The binder covered a stretch of a DUF596 domain-containing protein from Pseudomonadota where helices and loops present aromatic and aliphatic side chains, mixed with serines and exposed backbone. It was a minibinder of 71 residues that met this surface with two helices.

Target sequence: MIYISEKVKKEMLETSKNLWLSALFSAVSSYCVGINFEQHKEIFFQLIKEALDADLIKFIPPNGIWYEGYDIWDVSSDEIVAYLRDNFPKDATDELDEDVNLYFYITAPAVLWRQDDGSYYGS

Starting binder sequence: MKKRKKKREREILELLRPFKRALKKMLKEAYAEAKNDEGNVEELVRVIKIILILLKFLEGEISFIQILLRQ

Backbone model:
């Protein structure tokens, strides 16, 4: 398990705030130099779990209406992370993999970011 | 980050939001059509790849602008 300071985790989340989920995945490789792809994925899912538990993010439901409006997926953070893990392309070996791109833009539910007024913003 | 920079960042994000959402909708529709073997599948695959390139380009440009505004 790679140690990641709370400062670095906060920076990864802040630089990704209000963007697509794929931006957070890219932030991990930018901040955590020298990790392999399996470590990259595990750090990514760890950040999502922590962000969900801290109410920094939420997700729309899978297959929800992501382009016209959205509902909030009201299940546990463990269920959300399990879904994201289970649907991540199992045979991918790097972040440039075409299936990883399709995962982030088609399969994965959209992330919603908490704002200062308590509302949630979806890009 | 200064309030003026945060306001400009949000304005850029809001300006690009409809375009980003349109590209994602087109991608999802093209992908579904290709999976169902409807129409010219080779052209659909080319369209899908072009949309993916555009989305990755937009993601990179937005992230770069956001970094500049937060400095």
């Amino acid at each position: 398990m790679i140690y990641i300071s709370e400062k670095v985790k906060k920076e990864m989340l802040e630089t990704s705030k209000n963007l697509w989920l794929s931006a957070l995945f890219s932030a991990v490789s930018s901040y955590c130099v020298g990790i392999n792809f399996e470590q990259h994925k595990e750090i990514f899912f760890q950040l999502i779990k922590e962000a969900l538990d801290a109410d920094l993010i939420k997700f729309i439901p899978p297959n929800g209406i992501w382009y016209e409006g959205y509902d909030i997926w009201d299940v546990s953070s463990d269920e959300i992370v399990a879904y994201l893990r289970d649907n991540f392309p199992k045979d991918a070996t790097d972040e440039l993999d075409e299936d990883v791109n399709l995962y982030f833009y088609i399969t994965a539910p959209a992330v919603l970011w908490r704002q200062d007024d308590g509302s949630y913003y979806g890009s | 980050m200064k309030k003026r920079k945060k306001k400009r960042e949000r304005e850029i994000l809001e300006l690009l939001r409809p375009f980003k959402r349109a590209l994602k909708k087109m991608l999802k529709e093209a992908y579904a059509e290709a999976k169902n073997d409807e129409g010219n599948v080779e052209e659909l695959v080319r369209v899908i790849k072009i949309i993916l390139i555009l989305l990755k380009f937009l993601e990179g440009e937005i992230s770069f602008i956001q970094i500049l505004l937060r400095q």

All structures and binding outcomes here were computed, and none was measured experimentally.

In the starting model, binder helix 1 ran past the target's Tyr121, Ser123 and Trp20 toward Leu102 and Ile106. Helix 2 lay over the target's Tyr105, Ser22, Ala23 and Leu19. Each mutant was made from, and compared with, the best design up to that point, called the parent sequence.

## Mutant 1: R10E and E59R

The paired substitutions R10E and E59R were predicted to weaken binding. In helix 1 of the parent sequence, Arg10 had hydrogen-bonded to the target's Gln115 and rested against Tyr121. Glu59, in helix 2, had sat among the target's Trp20, Ser22 and Ala23, with hydrogen bonds to Ser22, Tyr105 and the Ala23 backbone. The mutant could not be placed reliably on the target. Arginine cannot accept hydrogen bonds as a carboxylate does, which may have mattered at 59, but the two charge reversals were not separated.

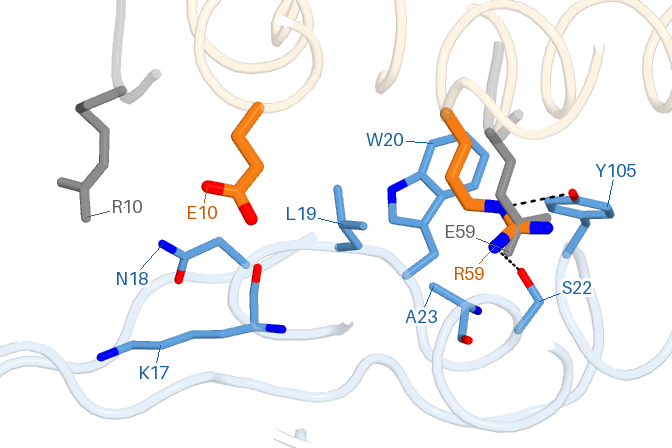
R10E and E59R, with the target's Trp20, Ser22, Ala23 and Tyr105 among the residues drawn; old side chains are gray, new ones orange and target residues blue. These views use one predicted model apiece and draw its polar contacts as dashes; the description keeps to bonds found in a majority of the models.

## Mutant 2: R17A and K20L

Weaker binding was predicted for R17A with K20L, both in helix 1. The binder's Arg17 had lain against the target's Tyr121 and hydrogen-bonded to the Gly122 backbone, while its Lys20 had touched the target's Trp20 and hydrogen-bonded to Ser123. Neither alanine nor leucine has a side-chain donor, so a lost polar hold on this end of the target was a plausible cause. No dependable model of the complex emerged to confirm it.

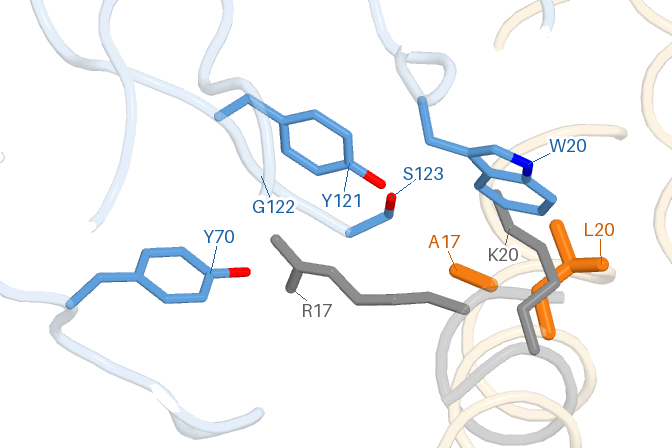
R17A and K20L beside the target's Trp20, Tyr121, Gly122 and Ser123.

## Mutant 3: L27I and L55V

Combining L27I with L55V was also predicted to weaken binding. Leu27 in helix 1 had contacted the target's Tyr105 and Ile106, and Leu55 in helix 2 had contacted Trp20 and Tyr105. The mutant's position on the target was uncertain. Both replacements stayed hydrophobic, but they branch close to the backbone and suit helices less well than leucine, and valine is shorter. Shape may therefore have mattered as well as hydrophobicity at one or both sites.

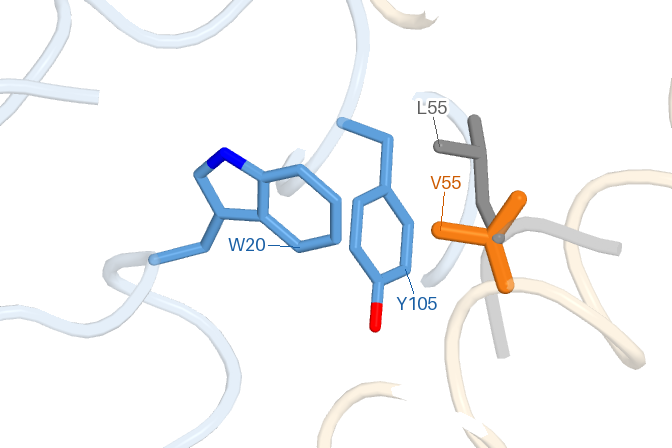
L55V next to the target's Trp20 and Tyr105.

## Mutant 4: R17L and R70L

With R17L and R70L, predicted binding fell below that of the parent sequence. Leucine could replace neither the hydrogen bond from the binder's Arg17 to the target's Gly122 backbone nor that from Arg70, near the end of helix 2, to the target's Glu14 backbone. These links lay on different helices, and either loss could have contributed. The modelled complex was too uncertain to show new contacts.

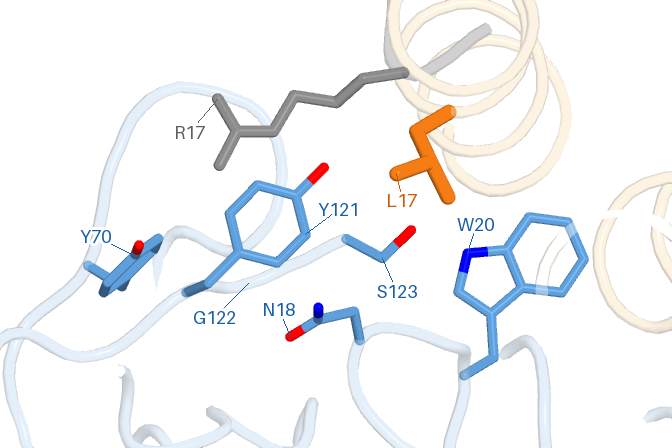
R17L, laid onto the parent sequence's pose, near the target's Tyr121, Gly122 and Ser123.

## Mutant 5: R17M and K56G

R17M together with K56G was predicted to weaken binding. Methionine kept a long, flexible chain at binder position 17 but lacked arginine's charged, hydrogen-bonding tip. Glycine removed the helix 2 side chain that had leaned on the target's Tyr105, and it tends to destabilize helices. Again no trustworthy binding arrangement was found. Alanine, leucine and methionine at 17 had all accompanied losses, which suggested a role for arginine, although each came with a second substitution. The starting design remained the parent sequence.

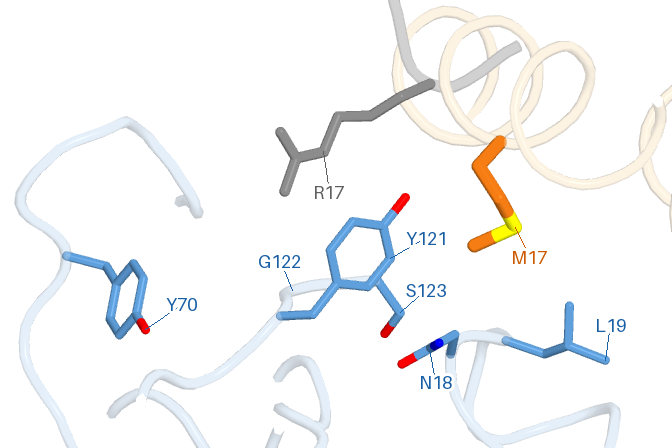
R17M facing the target's Tyr121, Gly122 and Ser123.

## Mutant 6: K24R

The single substitution K24R was predicted to strengthen binding. Lys24 in helix 1 had contacted only the target's Trp20. Arginine kept that contact, reached the target's Trp66, and hydrogen-bonded to the backbone of Tyr105 and Ile106. Its flat guanidinium group can lie against aromatic rings while donating to several carbonyl oxygens, which probably explained the gain at unchanged charge. Elsewhere, the binder's Arg21 met the target's Tyr67, and its Gln66 bonded to the target's Thr15 backbone. K24R was carried forward.

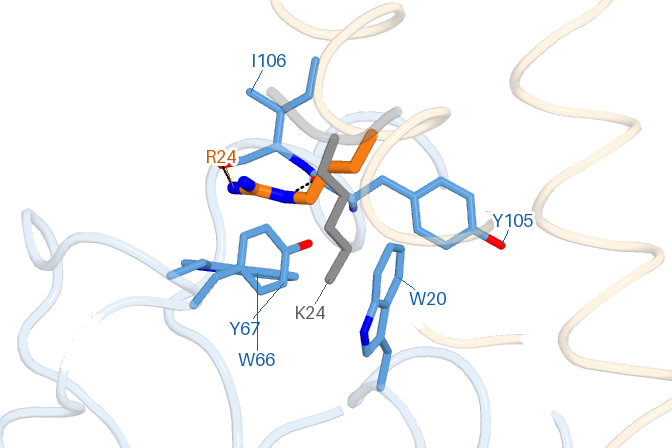
K24R among the target's Trp20, Trp66, Tyr67, Tyr105 and Ile106.

## Mutant 7: K6E

K6E left predicted binding about the same. Lys6, early in helix 1, had formed a salt bridge with the target's Asp116, and glutamate put a like charge there instead. The binder's Glu59 gained a hydrogen bond to the target's Tyr105 and lost contact with Trp20, while the bond from binder Gln66 to target Thr15 disappeared. The salt bridge apparently contributed little, perhaps because water screened charges at this edge of the interface. The substitution was not kept.

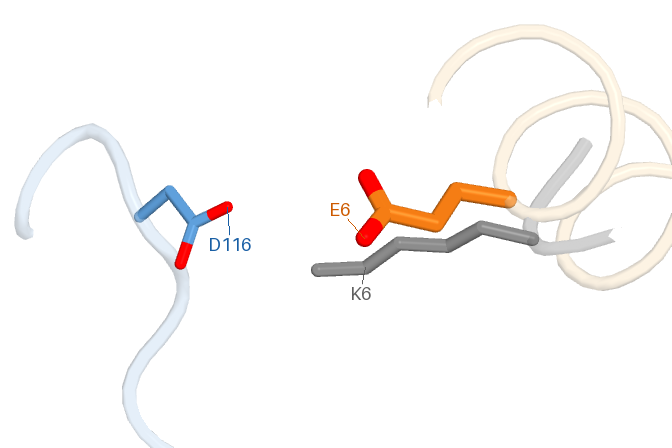
K6E opposite the target's Asp116.

## Mutant 8: E29A and S63M

Stronger binding was predicted for E29A with S63M. Position 29 in helix 1 made no lasting contact with the target as either residue. In helix 2, Ser63 had hydrogen-bonded to the target's Thr15, whereas methionine spread across Thr15, Ala23 and Ala27. The binder's Glu59 also settled against the target's Ser22 and Ala23 and left Trp20. Covering those small side chains with a flexible nonpolar one seemed the likelier source of the gain, though alanine could have helped by stabilizing its helix. Both substitutions entered the parent sequence.

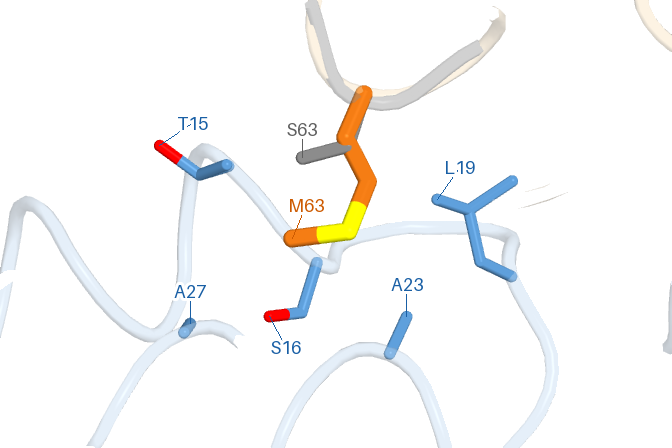
S63M with the target's Thr15, Ala23 and Ala27.

## Mutant 9: L68R

L68R was predicted to weaken binding greatly. Neither leucine nor arginine at this helix 2 position touched the target consistently, so direct contacts did not explain the result. Far along the chain, the binder's Lys6 lost the target's Asp116 and Arg10 lost Gln115 and Tyr121, while Glu59 gained a hydrogen bond to the target's Tyr105. Leu68 may have helped hold the binder's own helices in place, a role that a charged side chain would fill poorly.

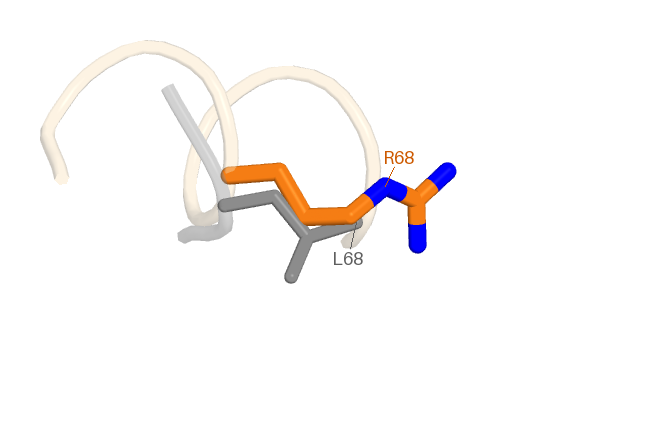
L68R, with no target residue near enough to be drawn.

## Mutant 10: R21H and K56R

A large drop in predicted binding followed R21H with K56R. Arg21 in helix 1 had rested on the target's Tyr67, but the shorter histidine only grazed the target's Trp66 and Ser123. Arg56 in helix 2 engaged more than lysine had, hydrogen-bonding to the target's Asn101 and lying against Tyr105. However, the binder's Lys20 lost its bond to the target's Ser123, and Arg24 lost Trp20 and its bond to the Ile106 backbone. A loosening of helix 1 may have outweighed the new contacts, though neither substitution was tested alone. The parent sequence stood.

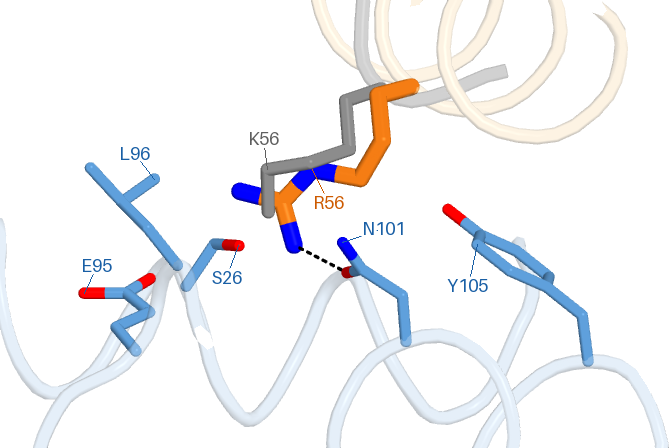
K56R near the target's Ser26, Glu95, Asn101 and Tyr105.

## Mutant 11: E59T

On its own, E59T was predicted to weaken binding sharply. Glu59 had fitted against the target's Ser22 and Ala23, hydrogen-bonding to the serine and to the alanine backbone. Threonine merely brushed these residues, Leu19 and Tyr105. Further along helix 2, Met63, Gln66 and Ile67 all lost contact with the target's Thr15. This suggested that glutamate's reach and carboxylate anchored that stretch of the helix, and that a short polar side chain could not stand in.

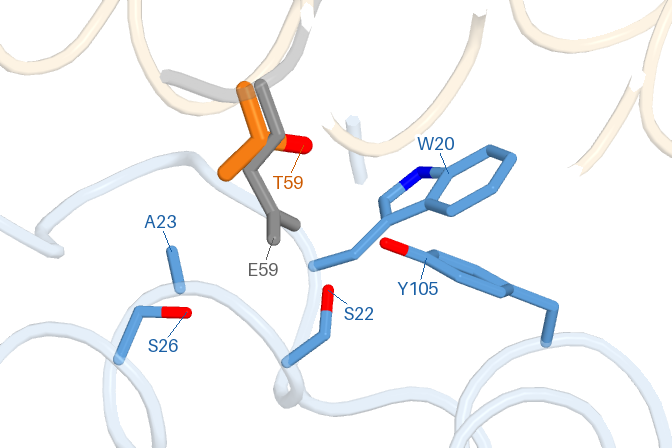
E59T beside the target's Trp20, Ser22, Ala23, Ser26 and Tyr105.

## Mutant 12: K56H and E59K

The helix 2 pair K56H and E59K gave much weaker predicted binding. Lys56 had only skimmed the target's Ser26, Glu95, Asn101 and Tyr105, so it had little direct contact to lose. Lysine at 59 had the length to reach the target's Ser22 and Ala23, but could not accept a hydrogen bond from a backbone amide. That made E59K the stronger suspect, though histidine's share was unknown and the complex could not be modelled with confidence.

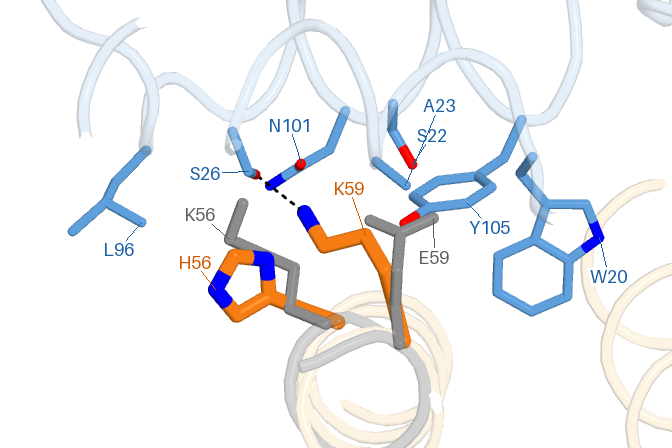
K56H and E59K with the target's Ser22, Ala23, Ser26, Asn101 and Tyr105.

## Mutant 13: L55E

L55E was predicted to weaken binding substantially. Leu55 in helix 2 had nestled against the rings of the target's Trp20 and Tyr105, and the mutant yielded no reliable bound structure. A carboxylate there would probably have had to shed water without finding a compensating charge. Together with the earlier loss involving valine, this pointed to a need for a nonpolar side chain of leucine's reach.

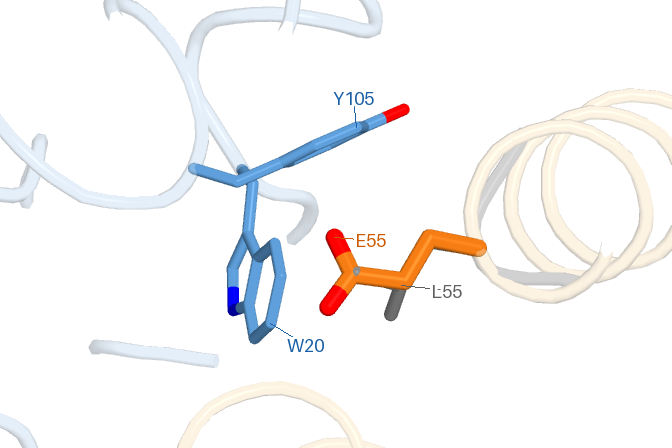
L55E, laid onto the parent sequence's pose, by the target's Trp20 and Tyr105.

## Mutant 14: L13Y and E59D

Predicted binding was far weaker with L13Y and E59D. In helix 1, Leu13 had touched the target's Asn18, whereas tyrosine touched Leu19. Asp59 hydrogen-bonded to the target's Ser22 and Tyr105 but no longer held Ala23. The binder's Arg10 also left the target's Tyr121, and Lys20 and Arg24 lost their bonds to Ser123 and the Ile106 backbone, respectively. Aspartate kept the charge but may have been too short, or the bulkier tyrosine may have displaced helix 1. Neither substitution was kept.

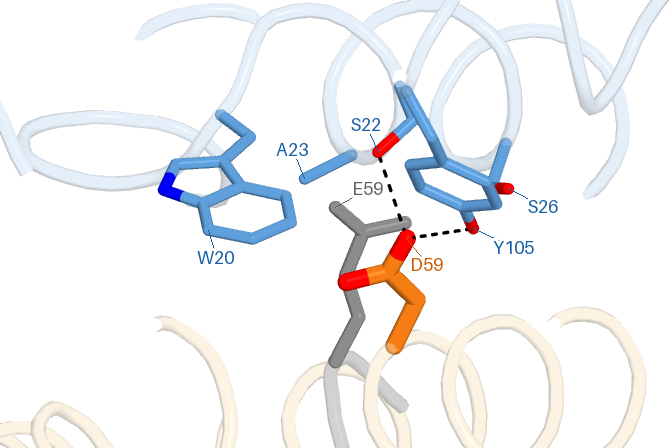
E59D near the target's Ser22, Ala23, Ser26 and Tyr105.

## Mutant 15: M63F and R70Q

M63F with R70Q, both in helix 2, was predicted to weaken binding considerably. Met63 had covered the target's Thr15, Ala23 and Ala27, where a rigid ring might have fitted less well. Arg70 had lain along the target's Glu14, forming a salt bridge and a hydrogen bond to its backbone, and neutral glutamine could not keep the charge pair. With the mutant's placement unresolved, either explanation remained possible.

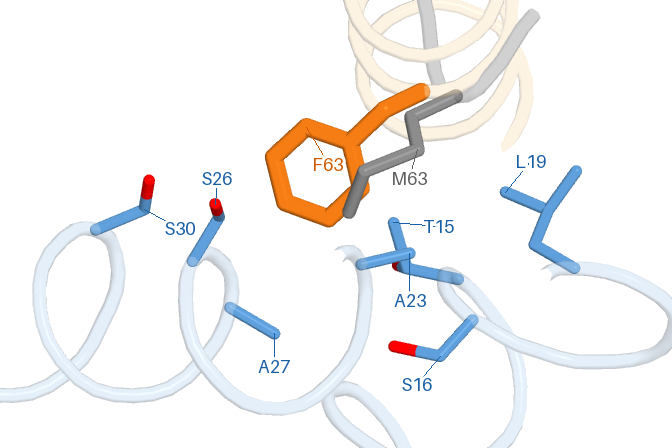
M63F by the target's Thr15, Ala23, Ser26 and Ala27.

## Mutant 16: I62Q and Q66N

I62Q with Q66N, both in helix 2, was predicted to strengthen binding greatly. Gln62 touched the target's Leu19, as isoleucine had. Asn66 kept glutamine's hydrogen bonds to the backbone of the target's Thr15 and Lys17, but rested against Thr15 instead of Leu19. The binder's Glu59 and Met63 both reached the target's Ser26, and Arg70 gained a hydrogen bond to Thr15. Meanwhile, binder Lys6 and Arg10 lost their contacts with the target's Asp116, Gln115 and Tyr121. The shorter amide at 66 may have let helix 2 sit closer, although the credit could not be divided between the substitutions. Both were kept.

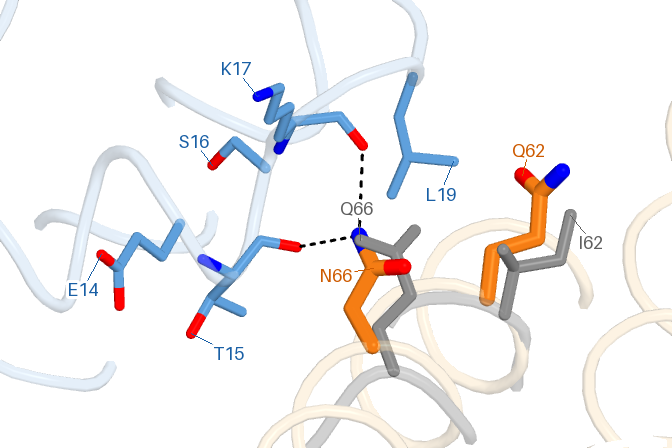
I62Q and Q66N along the target's Glu14, Thr15, Ser16, Lys17 and Leu19.

## The resulting design

The best design overall was mutant 16, which carried K24R, E29A, I62Q, S63M and Q66N. It was predicted to bind far more strongly than the starting design, and its interface was modelled with confidence.

Final binder sequence: MKKRKKKREREILELLRPFKRALRKMLKAAYAEAKNDEGNVEELVRVIKIILILLKFLEGEQMFINILLRQ

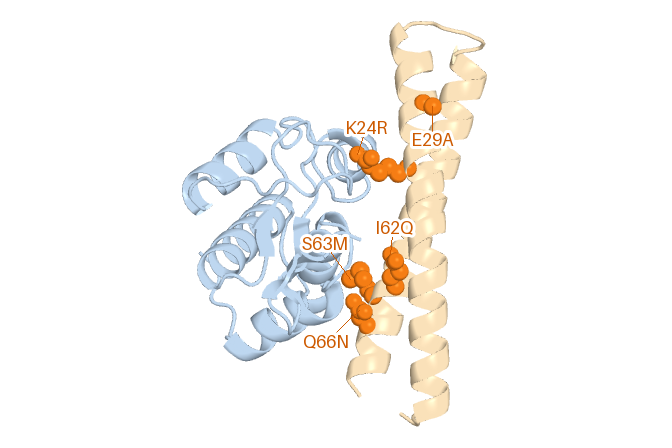
The whole final complex, with the target pale blue, the binder pale orange and side chains that differ from the start as orange spheres.

## What the predictions favored

On helix 1, the predictions favored long, basic side chains able to meet both aromatic rings and backbone. Arg24, against the target's Trp20, Trp66 and Tyr105 backbone, was the clearest case. Binder Arg17, Lys20 and Arg21 covered the target's Tyr121 to Ser123, Trp20 and Tyr67, though they were only tested in paired substitutions. The nonpolar center was formed by binder Leu27, Tyr31, Leu52 and Leu55, over the target's Trp20, Leu102, Tyr105 and Ile106.

On helix 2, the predictions favored glutamate at 59 for the target's Ser22, Ala23 and Ser26, and flexible, nonpolar methionine at 63 for Thr15, Ala23 and Ala27. They also favored the amide pair Gln62 and Asn66 along the target's Thr15 to Leu19, with Arg70 retained opposite the target's Glu14.

The substitutions to avoid, by these predictions, were threonine at 59, glutamate at 55 and arginine at 68, even though that last position made no steady target contact. Paired substitutions also cautioned against aspartate or a positive charge at 59, nonpolar residues at 17, beta-branched residues at 27 and 55, and phenylalanine at 63. The peripheral contacts of binder Lys6 and Arg10 appeared dispensable.